User: The target is the arsenate reduction regulatory protein ArsC from Cyanobacteriota: MEKATTPLDPTSVEKIAETFAALGQISRLQIVRLLLSAYPKGLPAGEIQQNLGISAPTLSHHLDKLRQVGLLNMEKDRQWIWYSIRPETLKLLIDFFYAECCTRNQVVELEPGELPTKSSQKGCC

The starting antibody Fv is: VH: QVQLQESGPGLVKPSETLSLTCTVSGFSFKYTSLHWVRQAPGKGLEWLGVIYGPDNTDYNTPFTSRLTISVDTSKNQFSLKLSSVTAADTAVYYCARLSPPEGVHWGQGTLVTVSS VL: EIVLTQSPDFQSVTPKEKVTITCRASQSVENELHWYQQKPDQSPKLLIKHAYELASGIPSRFSGSGSGTDFTLTINSLEAEDAATYYCQQSNDDLDTFGQGTKLEIK

This is the structural model for those sequences.
Amino acid sequence: MEKATTPLDPTSVEKIAETFAALGQISRLQIVRLLLSAYPKGLPAGEIQQNLGISAPTLSHHLDKLRQVGLLNMEKDRQWIWYSIRPETLKLLIDFFYAECCTRNQVVELEPGELPTKSSQKGCC
Amino acid sequence: QVQLQESGPGLVKPSETLSLTCTVSGFSFKYTSLHWVRQAPGKGLEWLGVIYGPDNTDYNTPFTSRLTISVDTSKNQFSLKLSSVTAADTAVYYCARLSPPEGVHWGQGTLVTVSS
Amino acid sequence: EIVLTQSPDFQSVTPKEKVTITCRASQSVENELHWYQQKPDQSPKLLIKHAYELASGIPSRFSGSGSGTDFTLTINSLEAEDAATYYCQQSNDDLDTFGQGTKLEIK
């Protein structure tokens, strides 16, 4: 049986890999989780620091890493710098995992309330 | 939901102090800036000043000697006092939150007339 | 003090035309330049933030461009409801400033 999948664009896979590398650090993952809960407005850097207990220089470094891969938007408001999640980038990560689901392999079964999807009823995520 | 509403007397006599209050709701005073802007009849917008935090203010240069902006977080209010008014201070006065990440919000405006 | 100078002061325009309004700052404001629309007897409304970002709920016929000292607001196909006064505002300095305004009228 021929493979049912279309090969991923090599540039897209490289982008995905860079994005996962940015998420592969405890503090950056905690920052993203915090900012997901504050979507769509996000939070100013001072509030992120206060919630996570990270030093200002360390937080600034992590925020720069996350912004460079396109996971965060940055918006200046006078003396405050606000950070928010870019949903386009999250969609790229989510779509990457679900792209292979349409090969008739269901690697992960979705639990109720974990992800909203109607496509899983066909055996493809 | 963010709301700002100006209140105060509509008529003030020359040489007296213009005093306005803005009652706010739907947002925290933390990490925000609260502004006063006025508009004389038929004229453009004139920025008066801002308060961010309990004692951090910046005033437009012509008003530094006459303008005081203050906040009372327990009442969800911030206030404007403009001393020694003249007819040139007749305007619609707006309070506003000019914070693009959280959204820009203006009060409805209140006309203050300076006249004998 | 950063002075914002708008051009033109006034423009009478026909519906469906493209309208361009400029704002020049006396010194760089980076991209901290915002555009407001004000209709008669109403409070100002944010159209564009940070020079080019369309505010929520604003029709796509509005756009902004520029950085530093020279900025442009464009209305690509003017509608009758766009008759209003338009202001630029900078927030790059501790003291905000507004441009003097540009009034657009129909016909």

Where does it sit on the target?

Model: It covers two strands and their connecting loop, from E75 to W82, along with nearby P44 and the helix residue E47. Target residues have no prefix, while H: and L: mark the antibody's heavy and light chains, each numbered sequentially. H:Y31 rests against P44, E47 and W80, CDR-H3 lies along the strands, and the light chain meets E75, K76 and R78. All structures and outcomes here come from computational predictions assessed at the interface, not from measurements.

User: What does D to E at position L:96 do?

Model: This substitution is computed to be favorable, and the variant becomes the current lead. Both acids form a salt bridge from CDR-L3 to R78, so glutamate's extra reach may simply suit the pairing better. Elsewhere, H:H35 loses its hydrogen bond to R78, H:Y31 gains contact with G46, and H:R97 comes near the similarly charged K41.

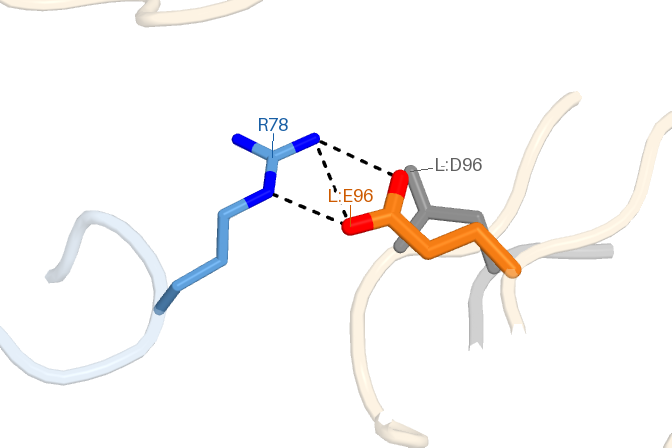
D to E at position L:96 beside R78, with the old side chain gray, the new one orange and the target blue. In every panel, a dashed line is a polar contact in that particular model; only those that persist from model to model count as bonds in the text.

User: And P to K at position H:101?

Model: It is computed to be strongly unfavorable, so the current lead stays. The CDR-H3 proline lies against E75, D77 and W82, whereas the lysine variant cannot be placed reliably. Nearby target acids are apparently not enough to make lysine suit the loop as it stands.

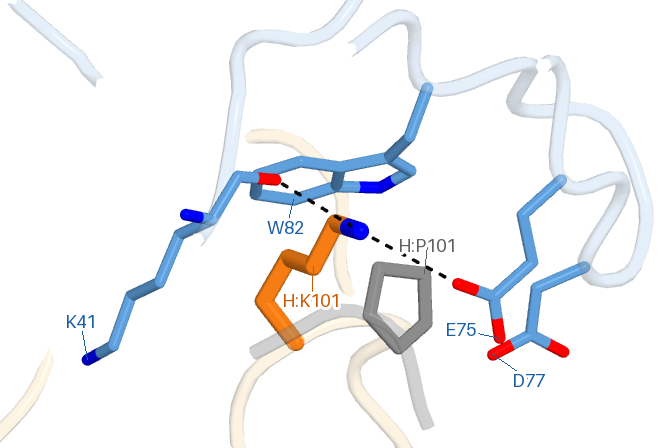
P to K at position H:101, with K41, E75, D77 and W82.

User: What about P to D at position H:54 with Y to T at position L:52?

Model: The pair is computed to be highly unfavorable and is dropped. Neither original residue, in CDR-H2 and CDR-L2 respectively, touches the target consistently, and the variant's placement is uncertain. The contacts do not explain this result.

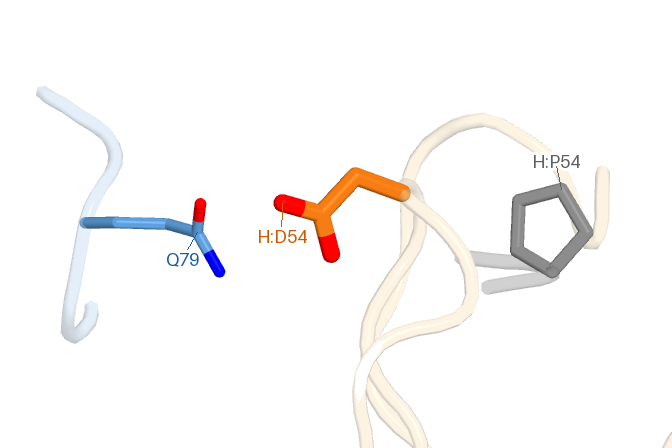
P to D at position H:54 near Q79, overlaid on the earlier pose.

User: How do Y to H at position H:31 and P to A at position H:100 fare?

Model: Together they are computed to be very unfavorable, and neither is kept. The CDR-H1 tyrosine spans P44, G46, E47 and W80, while the CDR-H3 proline grazes E75, D77 and R78. No dependable pose emerges. A smaller ring or a looser loop could be responsible.

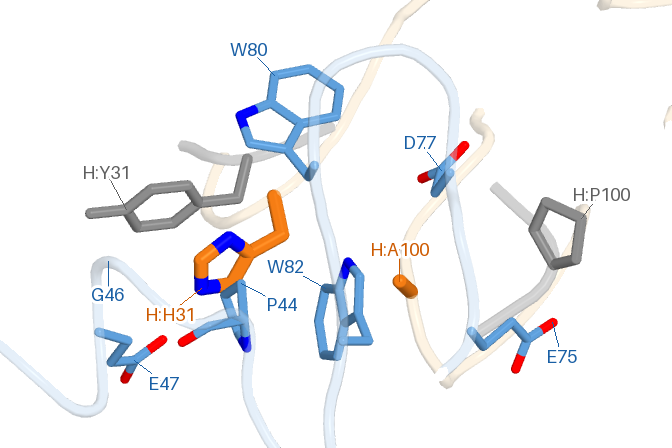
Y to H at position H:31 and P to A at position H:100 on the earlier pose, near P44, E47, D77 and W80.

User: What happens with Y to V at position H:52 and S to K at position L:91?

Model: This trial is computed to be strongly unfavorable. In the current lead, which stands, the CDR-H2 tyrosine contacts R78 and W80, and the CDR-L3 serine brushes R78. The variant has no trustworthy placement, perhaps because it loses aromatic packing or puts a positive charge beside arginine.

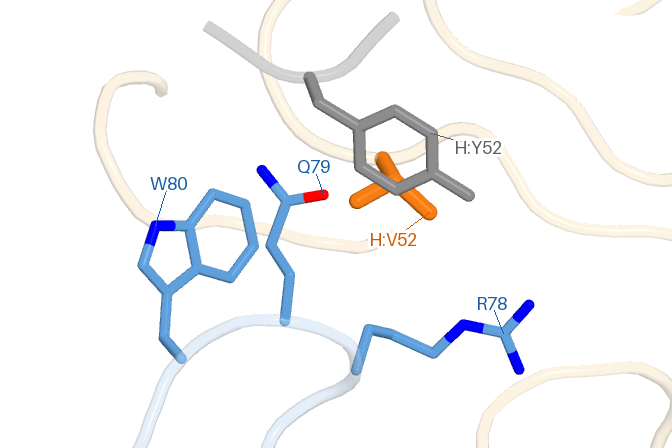
Y to V at position H:52, with R78, Q79 and W80.

User: And E to T at position L:53?

Model: That substitution is computed to be sharply unfavorable and is discarded. The CDR-L2 glutamate sits near E75, so removing its charge might be expected to ease repulsion. Instead the pose becomes uncertain, for reasons the contacts do not reveal.

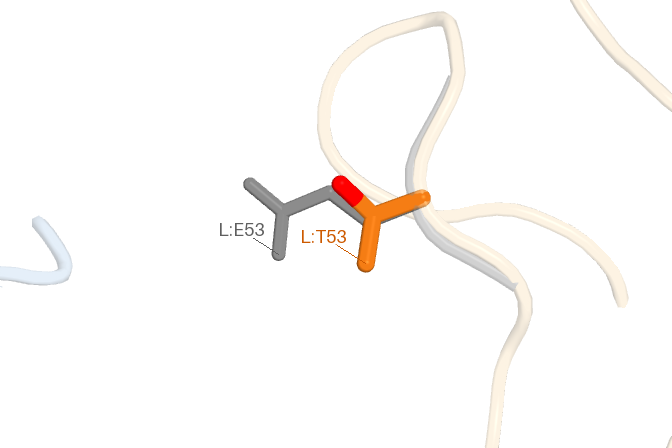
E to T at position L:53 on the earlier pose, with no target residue close enough to draw.

User: What does S to A at position L:91 do?

Model: It is computed to be unfavorable, so serine stays. Alanine gives up the light touch on R78, H:L98 loses its backbone hydrogen bond to that arginine, and H:Y31 leaves G46. R78 gains a salt bridge with H:D58 and a backbone hydrogen bond from L:D94, suggesting that a small substitution can reorganize its surroundings without benefit.

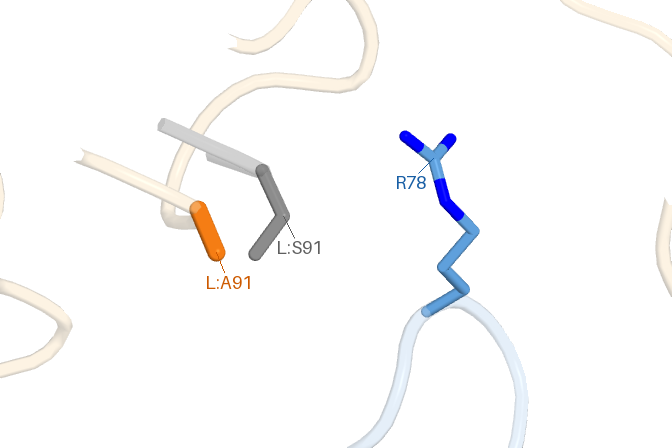
S to A at position L:91, beside R78.

User: What about G to D at position H:53, P to I at position H:100 and P to K at position H:101?

Model: The combination is computed to be very unfavorable and is set aside. The CDR-H2 glycine has no stable contact, but both prolines lie by E75 and D77. Replacing them may reshape CDR-H3, though without a reliable pose no single substitution can be blamed.

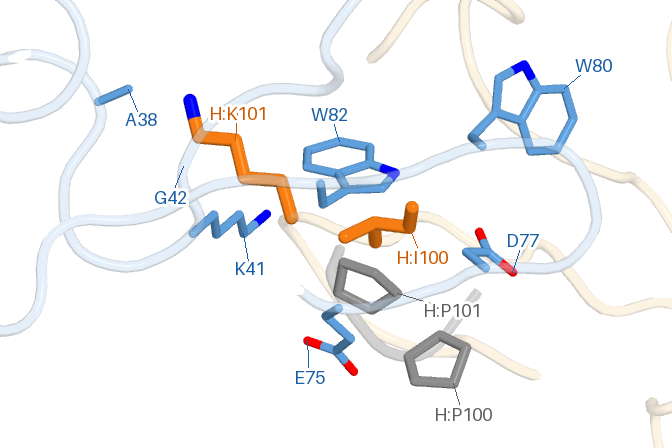
P to I at position H:100 and P to K at position H:101 on the earlier pose, near K41, E75, D77 and W82.

User: And S to Q at position H:33, P to K at position H:101 and H to N at position L:50?

Model: These are computed to be highly unfavorable, leaving the current lead unchanged. H:S33 in CDR-H1 skims R78 and W80, H:P101 rests on the strands, and L:H50 in CDR-L2 hydrogen-bonds to E75. The variant's position is unresolved, possibly because several parts of the interface are disturbed at once.

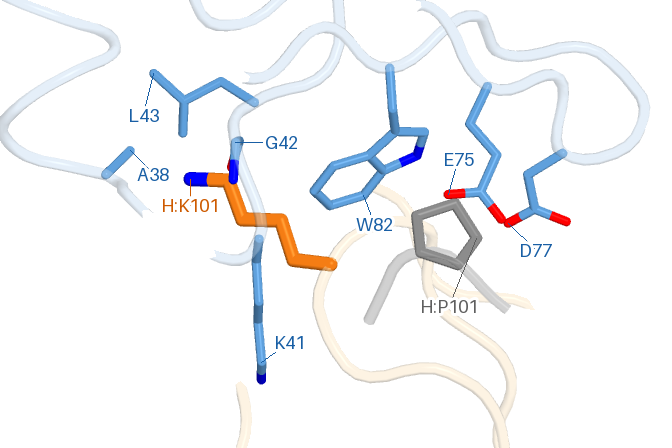
P to K at position H:101 on the earlier pose, near K41, E75, D77 and W82.

User: What comes of P to K at position H:101, E to L at position H:102 and N to D at position L:92?

Model: This set is computed to be favorable, and all three join the current lead. H:K101 keeps proline's contacts with E75, D77 and W82, and also reaches K41, hydrogen-bonding to its backbone. H:L102 retains glutamate's contact with W82 and adds K41. In CDR-L3, L:D92 grazes K76, where asparagine has no steady partner. H:Y31 leaves G46 but gains W82 and a hydrogen bond to E47.

Since lysine alone is unfavorable, its effect appears to depend on its companions. A hydrophobic neighbor on W82 may help seat the loop, but this trial does not isolate that effect.

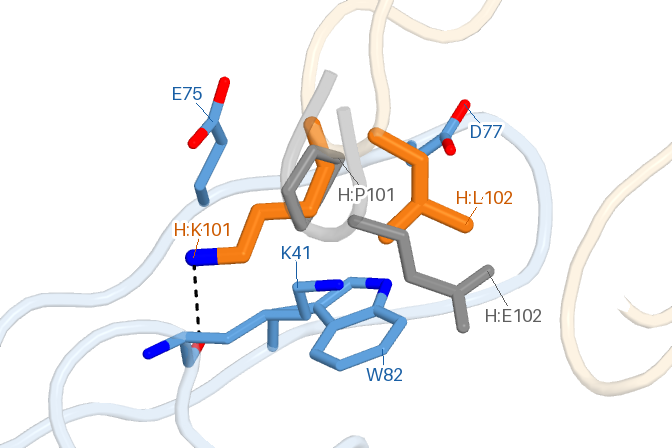
P to K at position H:101 and E to L at position H:102, with K41, E75, D77 and W82.

User: How about G to D at position H:53 with S to T at position L:91?

Model: The pair is computed to be strongly unfavorable and is not retained. H:53 still lacks a steady contact, and threonine lies against R78 as serine does. Farther away, E75 loses its salt bridge with L:K49 and its hydrogen bond with L:H50. The light chain may shift, though the local contacts do not show why.

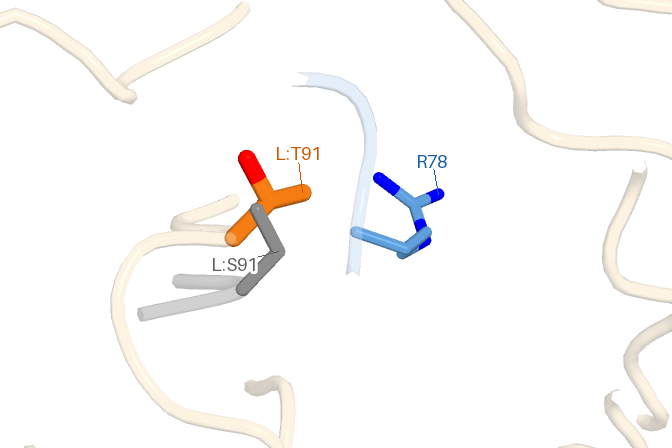
S to T at position L:91, beside R78.

User: What about D to Y at position H:58, P to I at position H:100 and E to T at position L:53?

Model: The net effect is computed to be about neutral, so the current lead stands. H:Y58 in CDR-H2 brushes Q79, where aspartate has no stable contact, and H:N56 gains a hydrogen bond to Q79. H:I100 replaces proline's glancing contacts with a backbone hydrogen bond to D77. H:K101 gains one too but loses its packing against E75, while L:T53 removes a like charge near E75. Gains and losses may cancel.

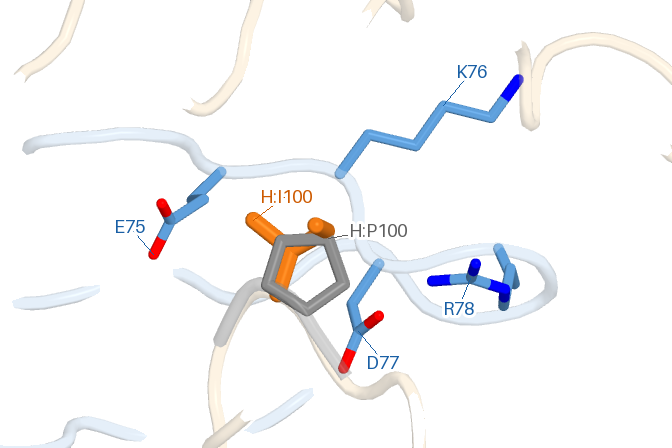
P to I at position H:100, with E75, K76, D77 and R78.

User: And Y to K at position H:31, L to F at position H:98 and L to D at position H:102?

Model: This trial is computed to be very unfavorable, and nothing carries forward. H:Y31 covers P44, E47, W80 and W82, H:L98 in CDR-H3 makes a backbone hydrogen bond to R78, and H:L102 meets K41 and W82. The variant cannot be positioned with confidence. Charged replacements plausibly suit the tryptophans poorly, and phenylalanine may crowd the loop.

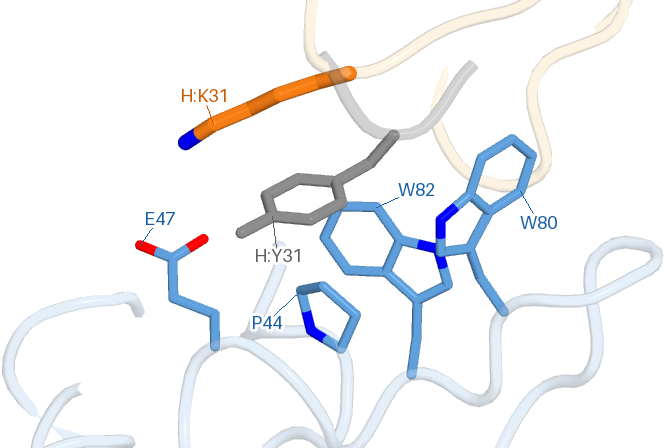
Y to K at position H:31 on the earlier pose, with P44, E47, W80 and W82.

User: What do G to D at position H:53 and P to D at position H:54 do?

Model: Together they are computed to be favorable, and both enter the current lead. Neither original residue has a steady contact. Now H:D53 just reaches W80, H:D54 still has no partner, and H:S33 settles against W80. The benefit may be indirect, through the shape of CDR-H2. Each aspartate also appears in unfavorable combinations, so neither earns the credit alone.

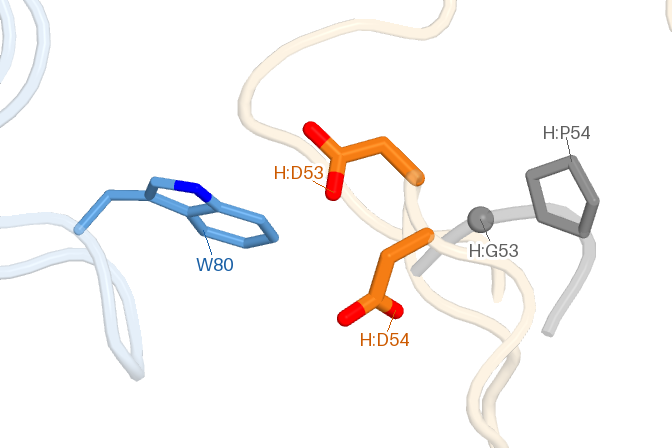
G to D at position H:53 and P to D at position H:54, near W80.

User: And P to L at position H:100?

Model: It is computed to be roughly neutral, so proline stays. Packing against D77 gives way to a backbone hydrogen bond, H:K101 gains a salt bridge with E75, and L:E32 loses contact with K76. The proline ring therefore seems dispensable here.

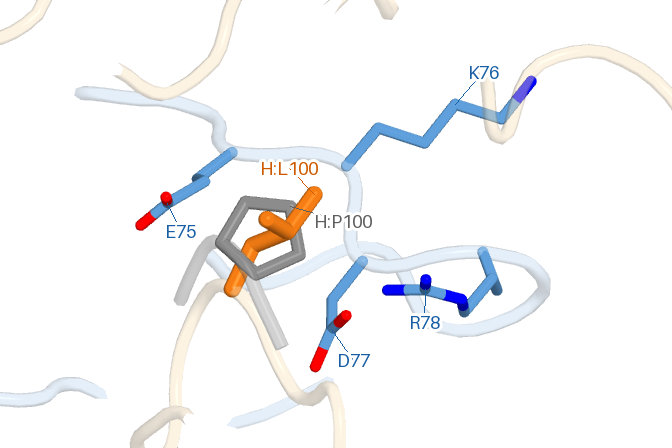
P to L at position H:100, with E75, K76, D77 and R78.

User: What about S to K at position H:99, P to Y at position H:100 and H to W at position L:50?

Model: They are computed to be highly unfavorable and are dropped. In the current lead, H:S99 in CDR-H3 hydrogen-bonds to D77, H:P100 rests on D77, and L:H50 hydrogen-bonds to E75. Every replacement is larger, so crowding may explain why no convincing pose appears.

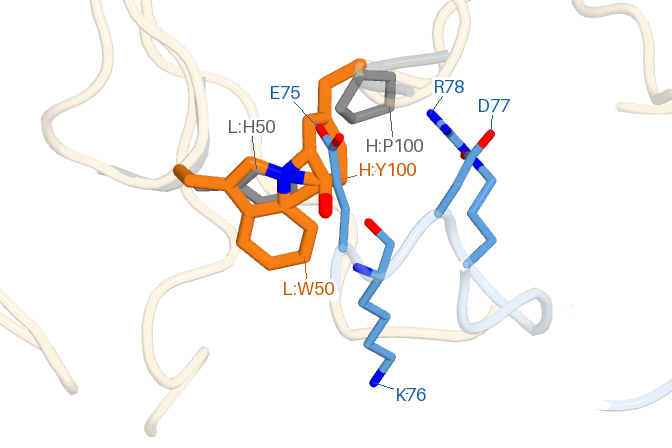
H to W at position L:50 and P to Y at position H:100 on the earlier pose, with E75 through R78.

User: And P to G at position H:100, K to P at position H:101 and S to T at position L:91?

Model: The result is computed to be strongly unfavorable, and the current lead holds. The substitutions alter the proline on D77, the lysine reaching K41 and the serine against R78, leaving the placement uncertain. Both trials containing L:T91 fare badly, but altered CDR-H3 geometry could also matter here.

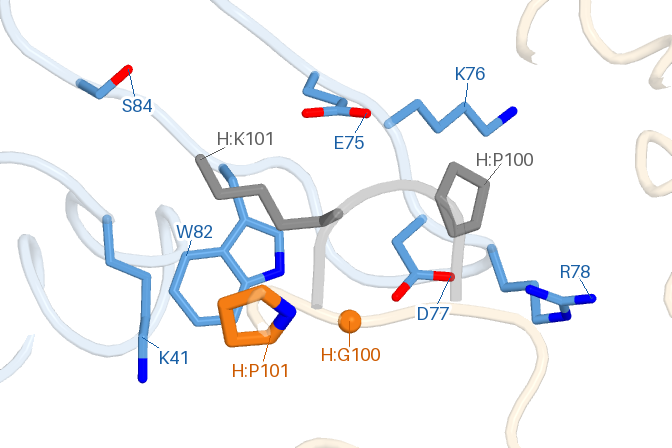
K to P at position H:101 and P to G at position H:100, with K41, E75, D77 and W82.

User: Which design is best overall, and what does this target want?

Model: The best carries H:D53, H:D54, H:K101, H:L102, L:D92 and L:E96: VH: QVQLQESGPGLVKPSETLSLTCTVSGFSFKYTSLHWVRQAPGKGLEWLGVIYDDDNTDYNTPFTSRLTISVDTSKNQFSLKLSSVTAADTAVYYCARLSPKLGVHWGQGTLVTVSS VL: EIVLTQSPDFQSVTPKEKVTITCRASQSVENELHWYQQKPDQSPKLLIKHAYELASGIPSRFSGSGSGTDFTLTINSLEAEDAATYYCQQSDDDLETFGQGTKLEIK

It is computed to be far more favorable than the start, with moderate confidence in its predicted interface.

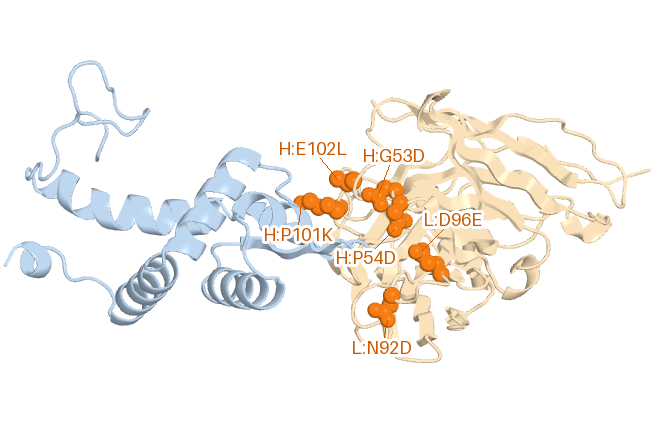
The final complex, with the target pale blue, the binder pale orange and side chains that differ from the start as orange spheres.

The predictions favor aromatic and hydrophobic cover for the tryptophans: H:Y31 across W80 and W82 with a hydrogen bond to E47, H:Y52 on W80, and H:L102 on W82. Around R78, they favor glutamate at L:96, a small serine at L:91 and the backbone hydrogen bond from H:L98. The target's acids keep polar partners, with H:S99 at D77 and both L:K49 and L:H50 at E75.

Some preferences come as sets: H:K101 with H:L102 and L:D92, and H:D53 with H:D54. H:100 accepts leucine as well as proline. The predictions argue against introducing H:K101 or L:T53 alone, replacing L:S91, or using combinations that remove the interface tyrosines or put several bulky side chains beside E75 and D77.